# A nanobody against sulfiredoxin

The surface that the nanobody covered on sulfiredoxin from Sarcoptiformes had two kinds of chemistry. In one region, a glycine-rich loop led into a helix bearing histidine and arginine. In the other, methionine and aromatic side chains lay among aspartates.

Target sequence: MSSDKLTSIHTAQIDEIHDVPLIVIRRPIPPVLDEVKVKSLMETYKTNPNQIPPIDVMWIKGSEGGNYYYSFGGCHRFEAVKRLKMEKIKCKLFQTSADDLLFYLGTKPDLK

Starting nanobody: EVQLVESGGGLVQAGGSLRLSCVASGINVNMLSYAWYRQPPGNERDWVATILLGSTSYADSVKGRFTVSRDNAKNTLYLQMNSLEPEDTATYYCWDDGNDIWGQGTLVTVSS

Predicted structure:
């Protein structure tokens, strides 16, 4: 087991959480939405937004340096932010490769 | 409605190991995007680990000691915790990023 001494025991949360524009986030799976939950989240975004966890987003660097963002969870949070007409949503970015998408999309997109 | 039930918490001596489980049940369960969070006594809820599709990620403080996994046939998320330290004492929560639902938590106490 690699035991990299924790040289940075928990950097500032801002470095791990980003406000990402909704328009760059790709959501290939149709959402299944509970209207009560969406409306409850809309209210929480207005009153206590820090209580809502960031959505988990795959960040893929393309072969020519492009950046691509995929979300497979967070459907209620995404919908709530969209209905509130917010431009960005808090995301926790997880860098990975396009190979992870092949299983779920049936093809590997050519991401440049 | 999805419900999450964590189990496996308890008292363990420093250096010990513990395995937490989170069972998801109900309608619209999927196991695509799940995370573990923890709340130390008197502190904020901190991110621990995420499993997103086939990728896993860990907070720096637990890398190399904790492993997140899942069993899709049982709708169960696991957190294997090794080399436990007193600073790992917290209530551990399962988070279903897809359905925006927390479990009720399971307490882990690590004694020196």
């Amino acid at each position: 087991m690699s035991s990299d001494k924790l040289t940075s025991i928990h950097t500032a949360q801002i470095d791990e959480i980003h406000d990402v524009p909704l328009i760059v986030i790709r959501r290939p799976i149709p959402p299944v939405l509970d209207e009560v939950k969406v409306k409850s989240l809309m209210e929480t975004y207005k009153t206590n937004p820090n209580q809502i966890p960031p959505i988990d987003v795959m960040w893929i660097k393309g072969s020519e340096g492009g950046n691509y963002y995929y979300s497979f969870g967070g459907c209620h949070r995404f919908e709530a932010v969209k209905r509130l007409k917010m431009e960005k949503i808090k995301c926790k970015l997880f860098q990975t490769s396009a190979d992870d998408l092949l299983f779920y999309l049936g093809t590997k997109p050519d991401l440049k | 409605e999805v419900q999450l039930v964590e189990s496996g918490g308890g008292l363990v001596q420093a250096g010990g190991s513990l395995r937490l489980s989170c069972v998801a049940s109900g309608i619209n369960v999927n196991m695509l995007s799940y995370a573990w969070y923890r709340q130390p006594p008197g502190n904020e809820r901190d991110w621990v680990a995420t499993i997103l599709l086939g990728s896993t990620s860990y907070a720096d403080s637990v890398k190399g000691r904790f492993t997140v996994s899942r069993d899709n046939a049982k709708n169960t998320l696991y957190l294997q915790m090794n080399s436990l330290e007193p600073e790992d004492t917290a209530t551990y929560y399962c988070w279903d990023d897809g359905n925006d639902i927390w479990g009720q938590g399971t307490l882990v106490t690590v004694s020196s």

All structures and binding outcomes described here were computed, not measured. Residues are numbered sequentially along each chain, without an antibody numbering scheme. Each variant was made from the current lead, initially the starting nanobody.

## The binder's CDR loops

The first variant combined L to M at position 32, S to N at position 33 and D to W at position 97. Binder L32 had rested on target Y104, S33 had hydrogen-bonded to target D56, and D97 had formed a salt bridge with target R77. The variant was predicted to bind worse and could not be placed reliably. Loss of the salt bridge may have contributed.

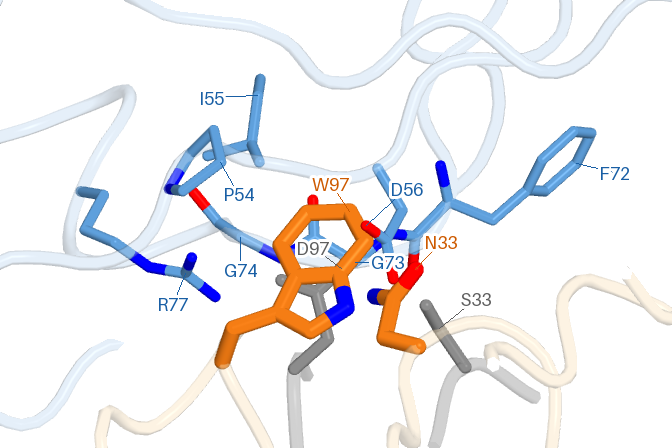
D to W at position 97 and S to N at position 33, overlaid on the earlier pose, with old side chains gray, new ones orange and target residues, including D56 and R77, blue. Only one of the repeated predictions is pictured each time, with dashes for its possible hydrogen bonds; only those that persist from model to model count as bonds in the text.

Next came T to V at position 50, L to P at position 52 and D to G at position 100. Binder T50 had touched target F94, L52 had touched target D56 and M58, and binder D100 had engaged target H76 and R77. The calculation disfavored the set and left its pose uncertain. Glycine removed a carboxylate, and proline may have distorted CDR2.

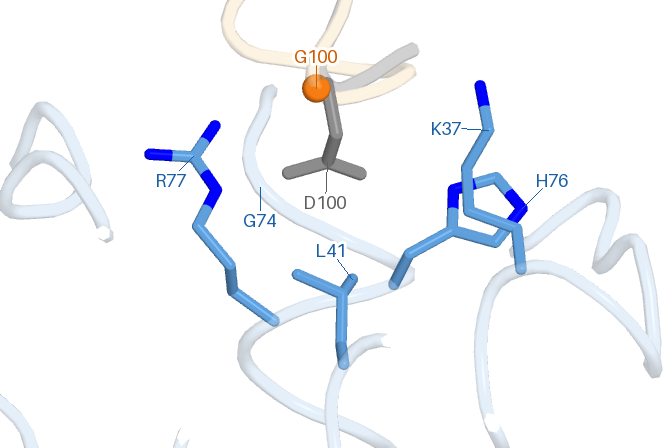
D to G at position 100, overlaid on the earlier pose near target H76 and R77.

L to A at position 52 and D to I at position 97 replaced two residues that lay against target D56. The pair was expected to reduce affinity, and no dependable pose emerged. Either reduced packing or lost charge could have been responsible.

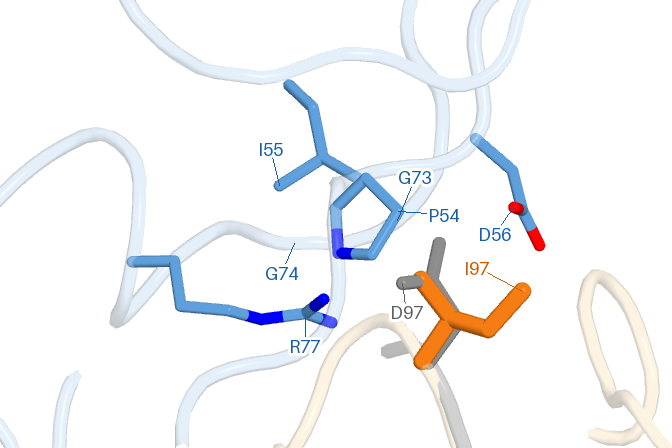
D to I at position 97, overlaid on the earlier pose near target D56 and R77.

D to I at position 97 recurred with L to I at position 53 and S to A at position 57. Binder L53 had nestled against target M58, F72 and Y104, and S57 against target F94. Predicted binding was worse, again without a clear placement. The missing aspartate was a plausible shared cause.

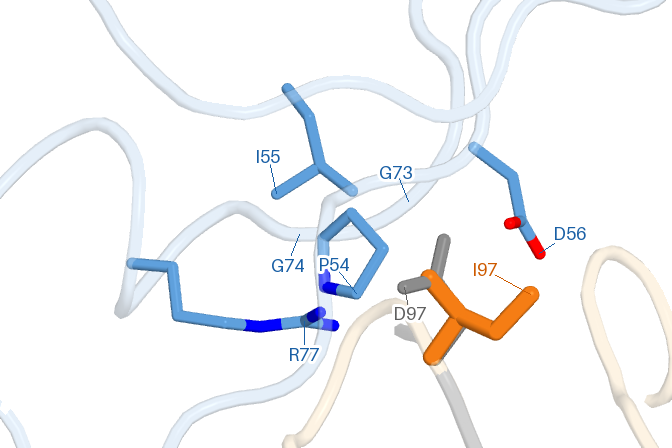
D to I at position 97, superimposed on the earlier pose beside target G73, G74 and R77.

S to N at position 55 was paired with W to R at position 95. The serine had hydrogen-bonded to target T96 and D100, while the tryptophan had covered target P53 and R77. This variant was disfavored by the calculation, its orientation unresolved. An arginine so near target R77 may have been repelled.

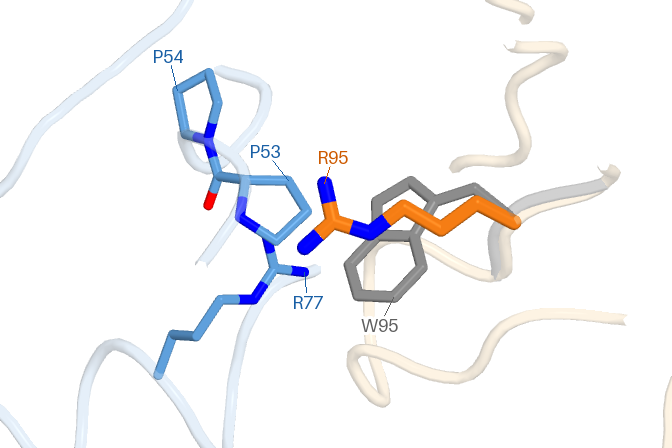
W to R at position 95, overlaid on the earlier pose near target P53 and R77.

A single change, L to D at position 53, replaced the leucine contacting target M58, F72 and Y104. It was expected to reduce affinity and gave no reliable pose. This largely nonpolar patch probably could not repay the cost of stripping water from a carboxylate.

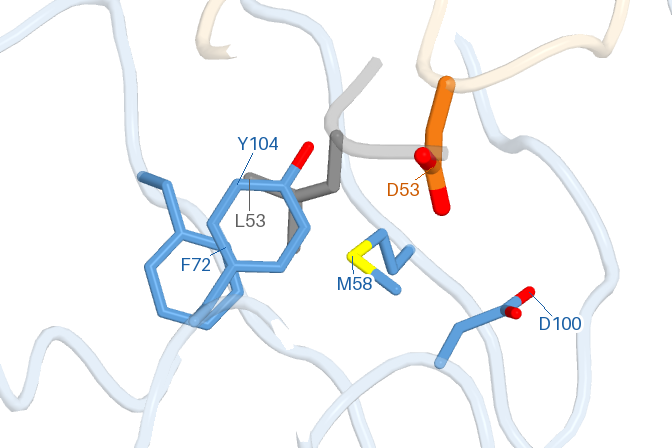
L to D at position 53, with target M58, F72, D100 and Y104.

L to I at position 52 and D to Q at position 97 altered the partners of target M58 and R77, respectively. The variant was predicted to bind worse, and its contacts could not be assigned. Glutamine can form hydrogen bonds but no salt bridge, which may have mattered, as may isoleucine's different branching.

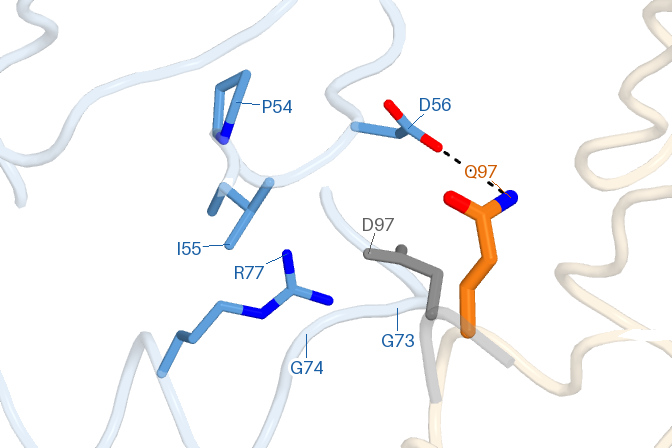
D to Q at position 97, with target D56, G74 and R77.

## The glycine loop and adjoining helix

D to E at position 100 lengthened the binder side chain that had hydrogen-bonded to target H76 and paired with target R77. This variant was predicted to bind far better and became the current lead. Glutamate kept those interactions, packed against target G74, and hydrogen-bonded to the target backbone at C75 and R77 as well as H76. The extra methylene probably let the carboxylate settle at the start of the helix, where exposed backbone NH groups welcome an anion. The pose also shifted, bringing binder Y37 onto target P53 at the expense of some packing on target M58, F72 and F94.

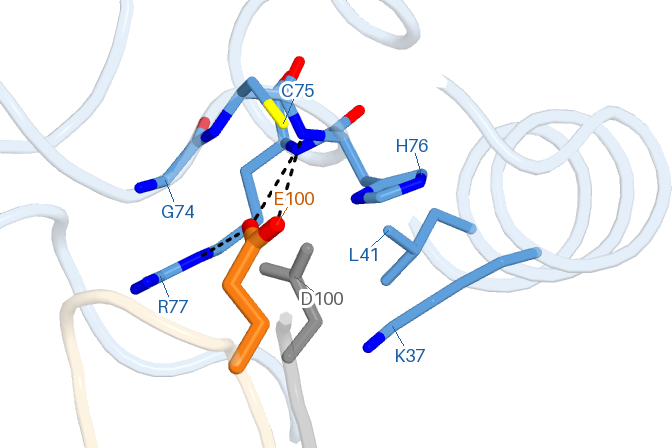
D to E at position 100, with target G74, C75, H76 and R77.

The next variant carried N to E at position 30, S to I at position 55 and G to Y at position 98. Of these binder residues, only G98 had a persistent contact in the current lead, a backbone hydrogen bond to target G74. The calculation favored the combination, and all three changes were kept. In a shifted pose, binder I55 met target T96, while Y98 retained the backbone bond and lay against target F72 and G73. Binder E30 found no stable partner at this stage. Added packing probably helped, although no change was tested separately.

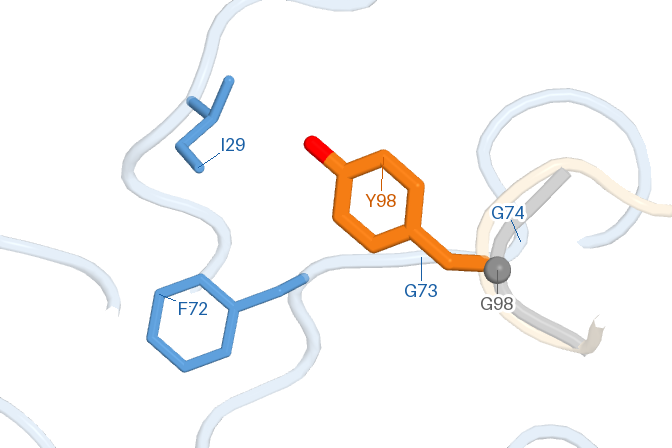
G to Y at position 98, with target F72, G73 and G74.

## The aromatic patch around target Y104

M to G at position 31 and Y to L at position 34 replaced CDR1 residues that had no lasting target contact. The pair was expected to enhance affinity and was carried forward. The backbone of binder G31 hydrogen-bonded to target Y104, while L34 remained unengaged. Binder Y98 gained packing on target Y104, and D97 traded its backbone bond with target G74 for contact with target I55. The changes may have acted indirectly, letting the loops settle differently.

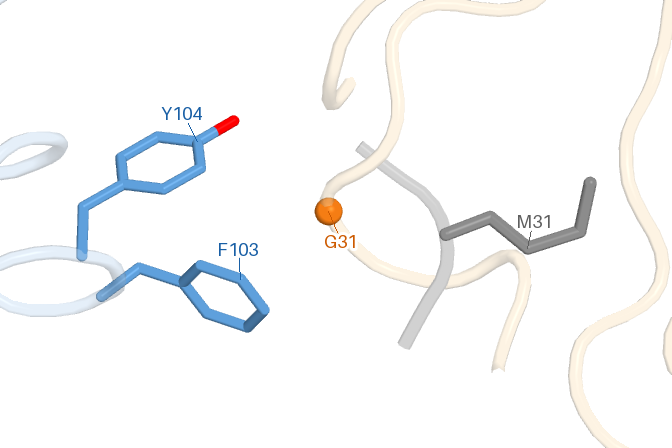
M to G at position 31, with target F103 and Y104.

Lysines entered through L to K at position 53, Y to K at position 58 and Y to K at position 98. Binder L53 had contacted target D100 and Y104, Y58 had grazed target D15, and Y98 had spanned target F72, G73 and Y104. The variant was predicted to bind worse. Binder K53 retained only target Y104, K98 only target G73, and K58 brushed target E16. Flexible, charged chains probably covered this aromatic surface less well.

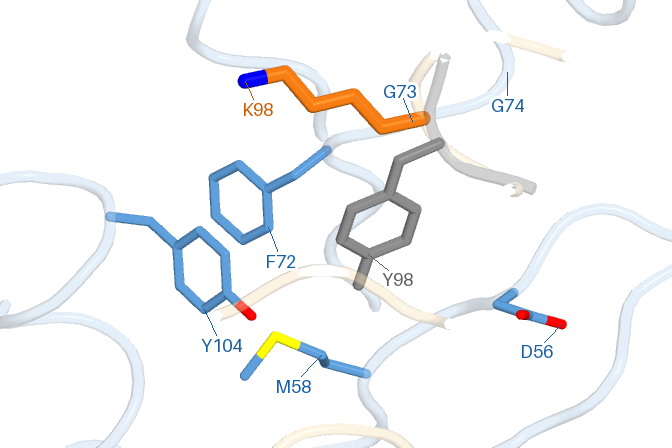
Y to K at position 98, with target F72, G73 and Y104.

## Around target R77

Another variant joined E to G at position 30, N to R at position 99 and E to D at position 100. Binder E30 had by then come to rest on target F103, N99 had skimmed target K37, and E100 had occupied the start of the helix. The calculation strongly disfavored the set. Binder G30 scarcely reached target F103, and R99 made a backbone hydrogen bond with target K37. Binder D100 kept the salt bridge but no longer packed on target G74 or R77, and Y98 also lost contacts. Given the earlier single change at position 100, the shorter acid was the likeliest cause.

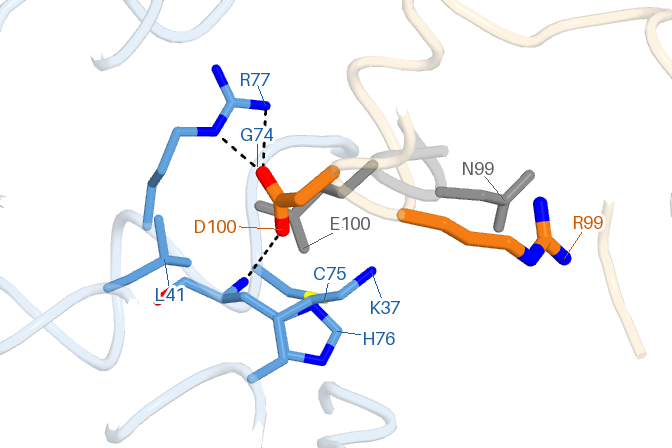
E to D at position 100 and N to R at position 99, with target K37, H76 and R77.

D to Y at position 97 was made alone. The aspartate had paired with target R77 and hydrogen-bonded to the backbone of target D56, despite their like charges. Predicted binding was far worse, with no trustworthy pose. Every variant lacking this aspartate had been disfavored, suggesting that its compact fit and salt bridge outweighed the nearby repulsion.

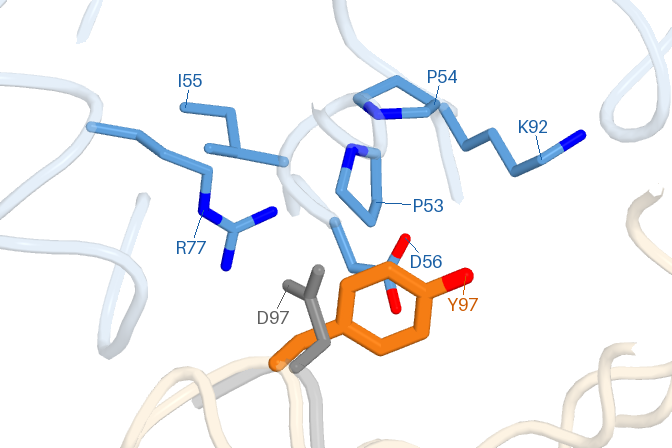
D to Y at position 97, overlaid on the earlier pose near target I55, D56 and R77.

## The strands and neighboring side chains

I to S at position 55 accompanied W to V at position 95. Binder I55 had leaned on target F94, and W95 on target P53 and R77. The pair was expected to reduce affinity sharply. Serine only grazed target F94, Q95 and T96, and valine made no sustained contact. Both were probably too small to fill the vacated space.

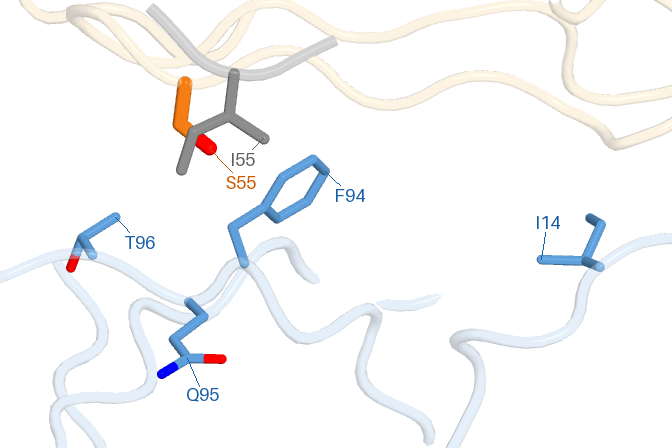
I to S at position 55, with target F94, Q95 and T96.

E to N at position 30, I to K at position 55 and Y to L at position 98 replaced partners of target F103, F94 and Y104, respectively. This variant was predicted to bind far worse. Binder N30 and K55 made only glancing contacts. Binder L98 still covered target F72 and G73 but lacked the hydrogen bonds to target G74 and Y104. Nonpolar bulk alone may not have sufficed there, though the other changes clouded that inference.

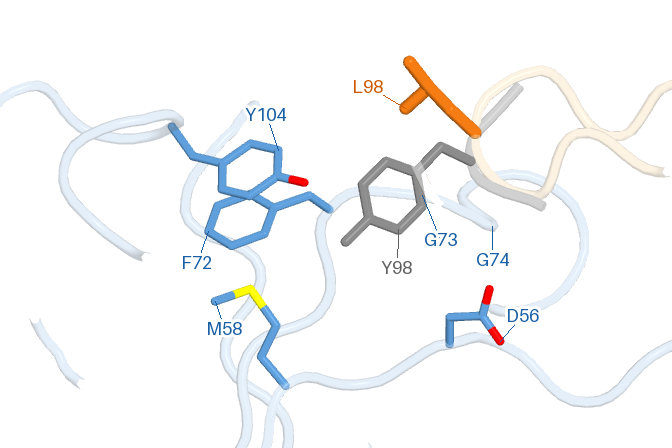
Y to L at position 98, with target F72, G73, G74 and Y104.

S to M at position 33 replaced a hydroxyl that had hydrogen-bonded to target D56. The change was strongly disfavored by the calculation. Methionine packed against target D56 and F72, but the hydrogen bond was gone. It probably covered the carboxylate without supplying a polar partner.

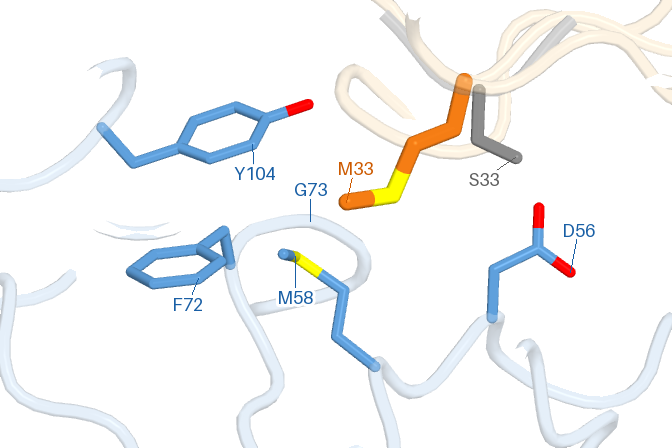
S to M at position 33, with target D56, M58 and F72.

## The whole interface

The best design, predicted to bind far better than the start, carried the new residues E30, G31, L34, I55, Y98 and E100.

Final nanobody: EVQLVESGGGLVQAGGSLRLSCVASGINVEGLSLAWYRQPPGNERDWVATILLGITSYADSVKGRFTVSRDNAKNTLYLQMNSLEPEDTATYYCWDDYNEIWGQGTLVTVSS

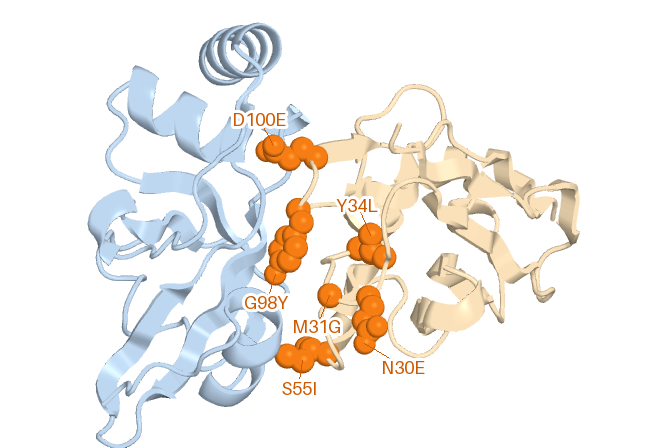
The final complex, with the target pale blue, the binder pale orange and side chains differing from the start as orange spheres.

The predictions favored two binder acids facing target R77: a glutamate at position 100, long enough to reach along the helix backbone, and an aspartate at 97. They also favored a small hydrogen-bonding side chain at binder position 33 and a nonpolar leucine at 53. Single changes supported each of these preferences.

Evidence from combined changes pointed, less firmly, to aromatic residues at binder positions 95 and 98, isoleucine at 55 and glycine at 31. The calculations argued against removing either acid, shortening the glutamate, putting nonpolar bulk in place of the serine facing target D56, or exchanging the large packing residues for small or charged ones.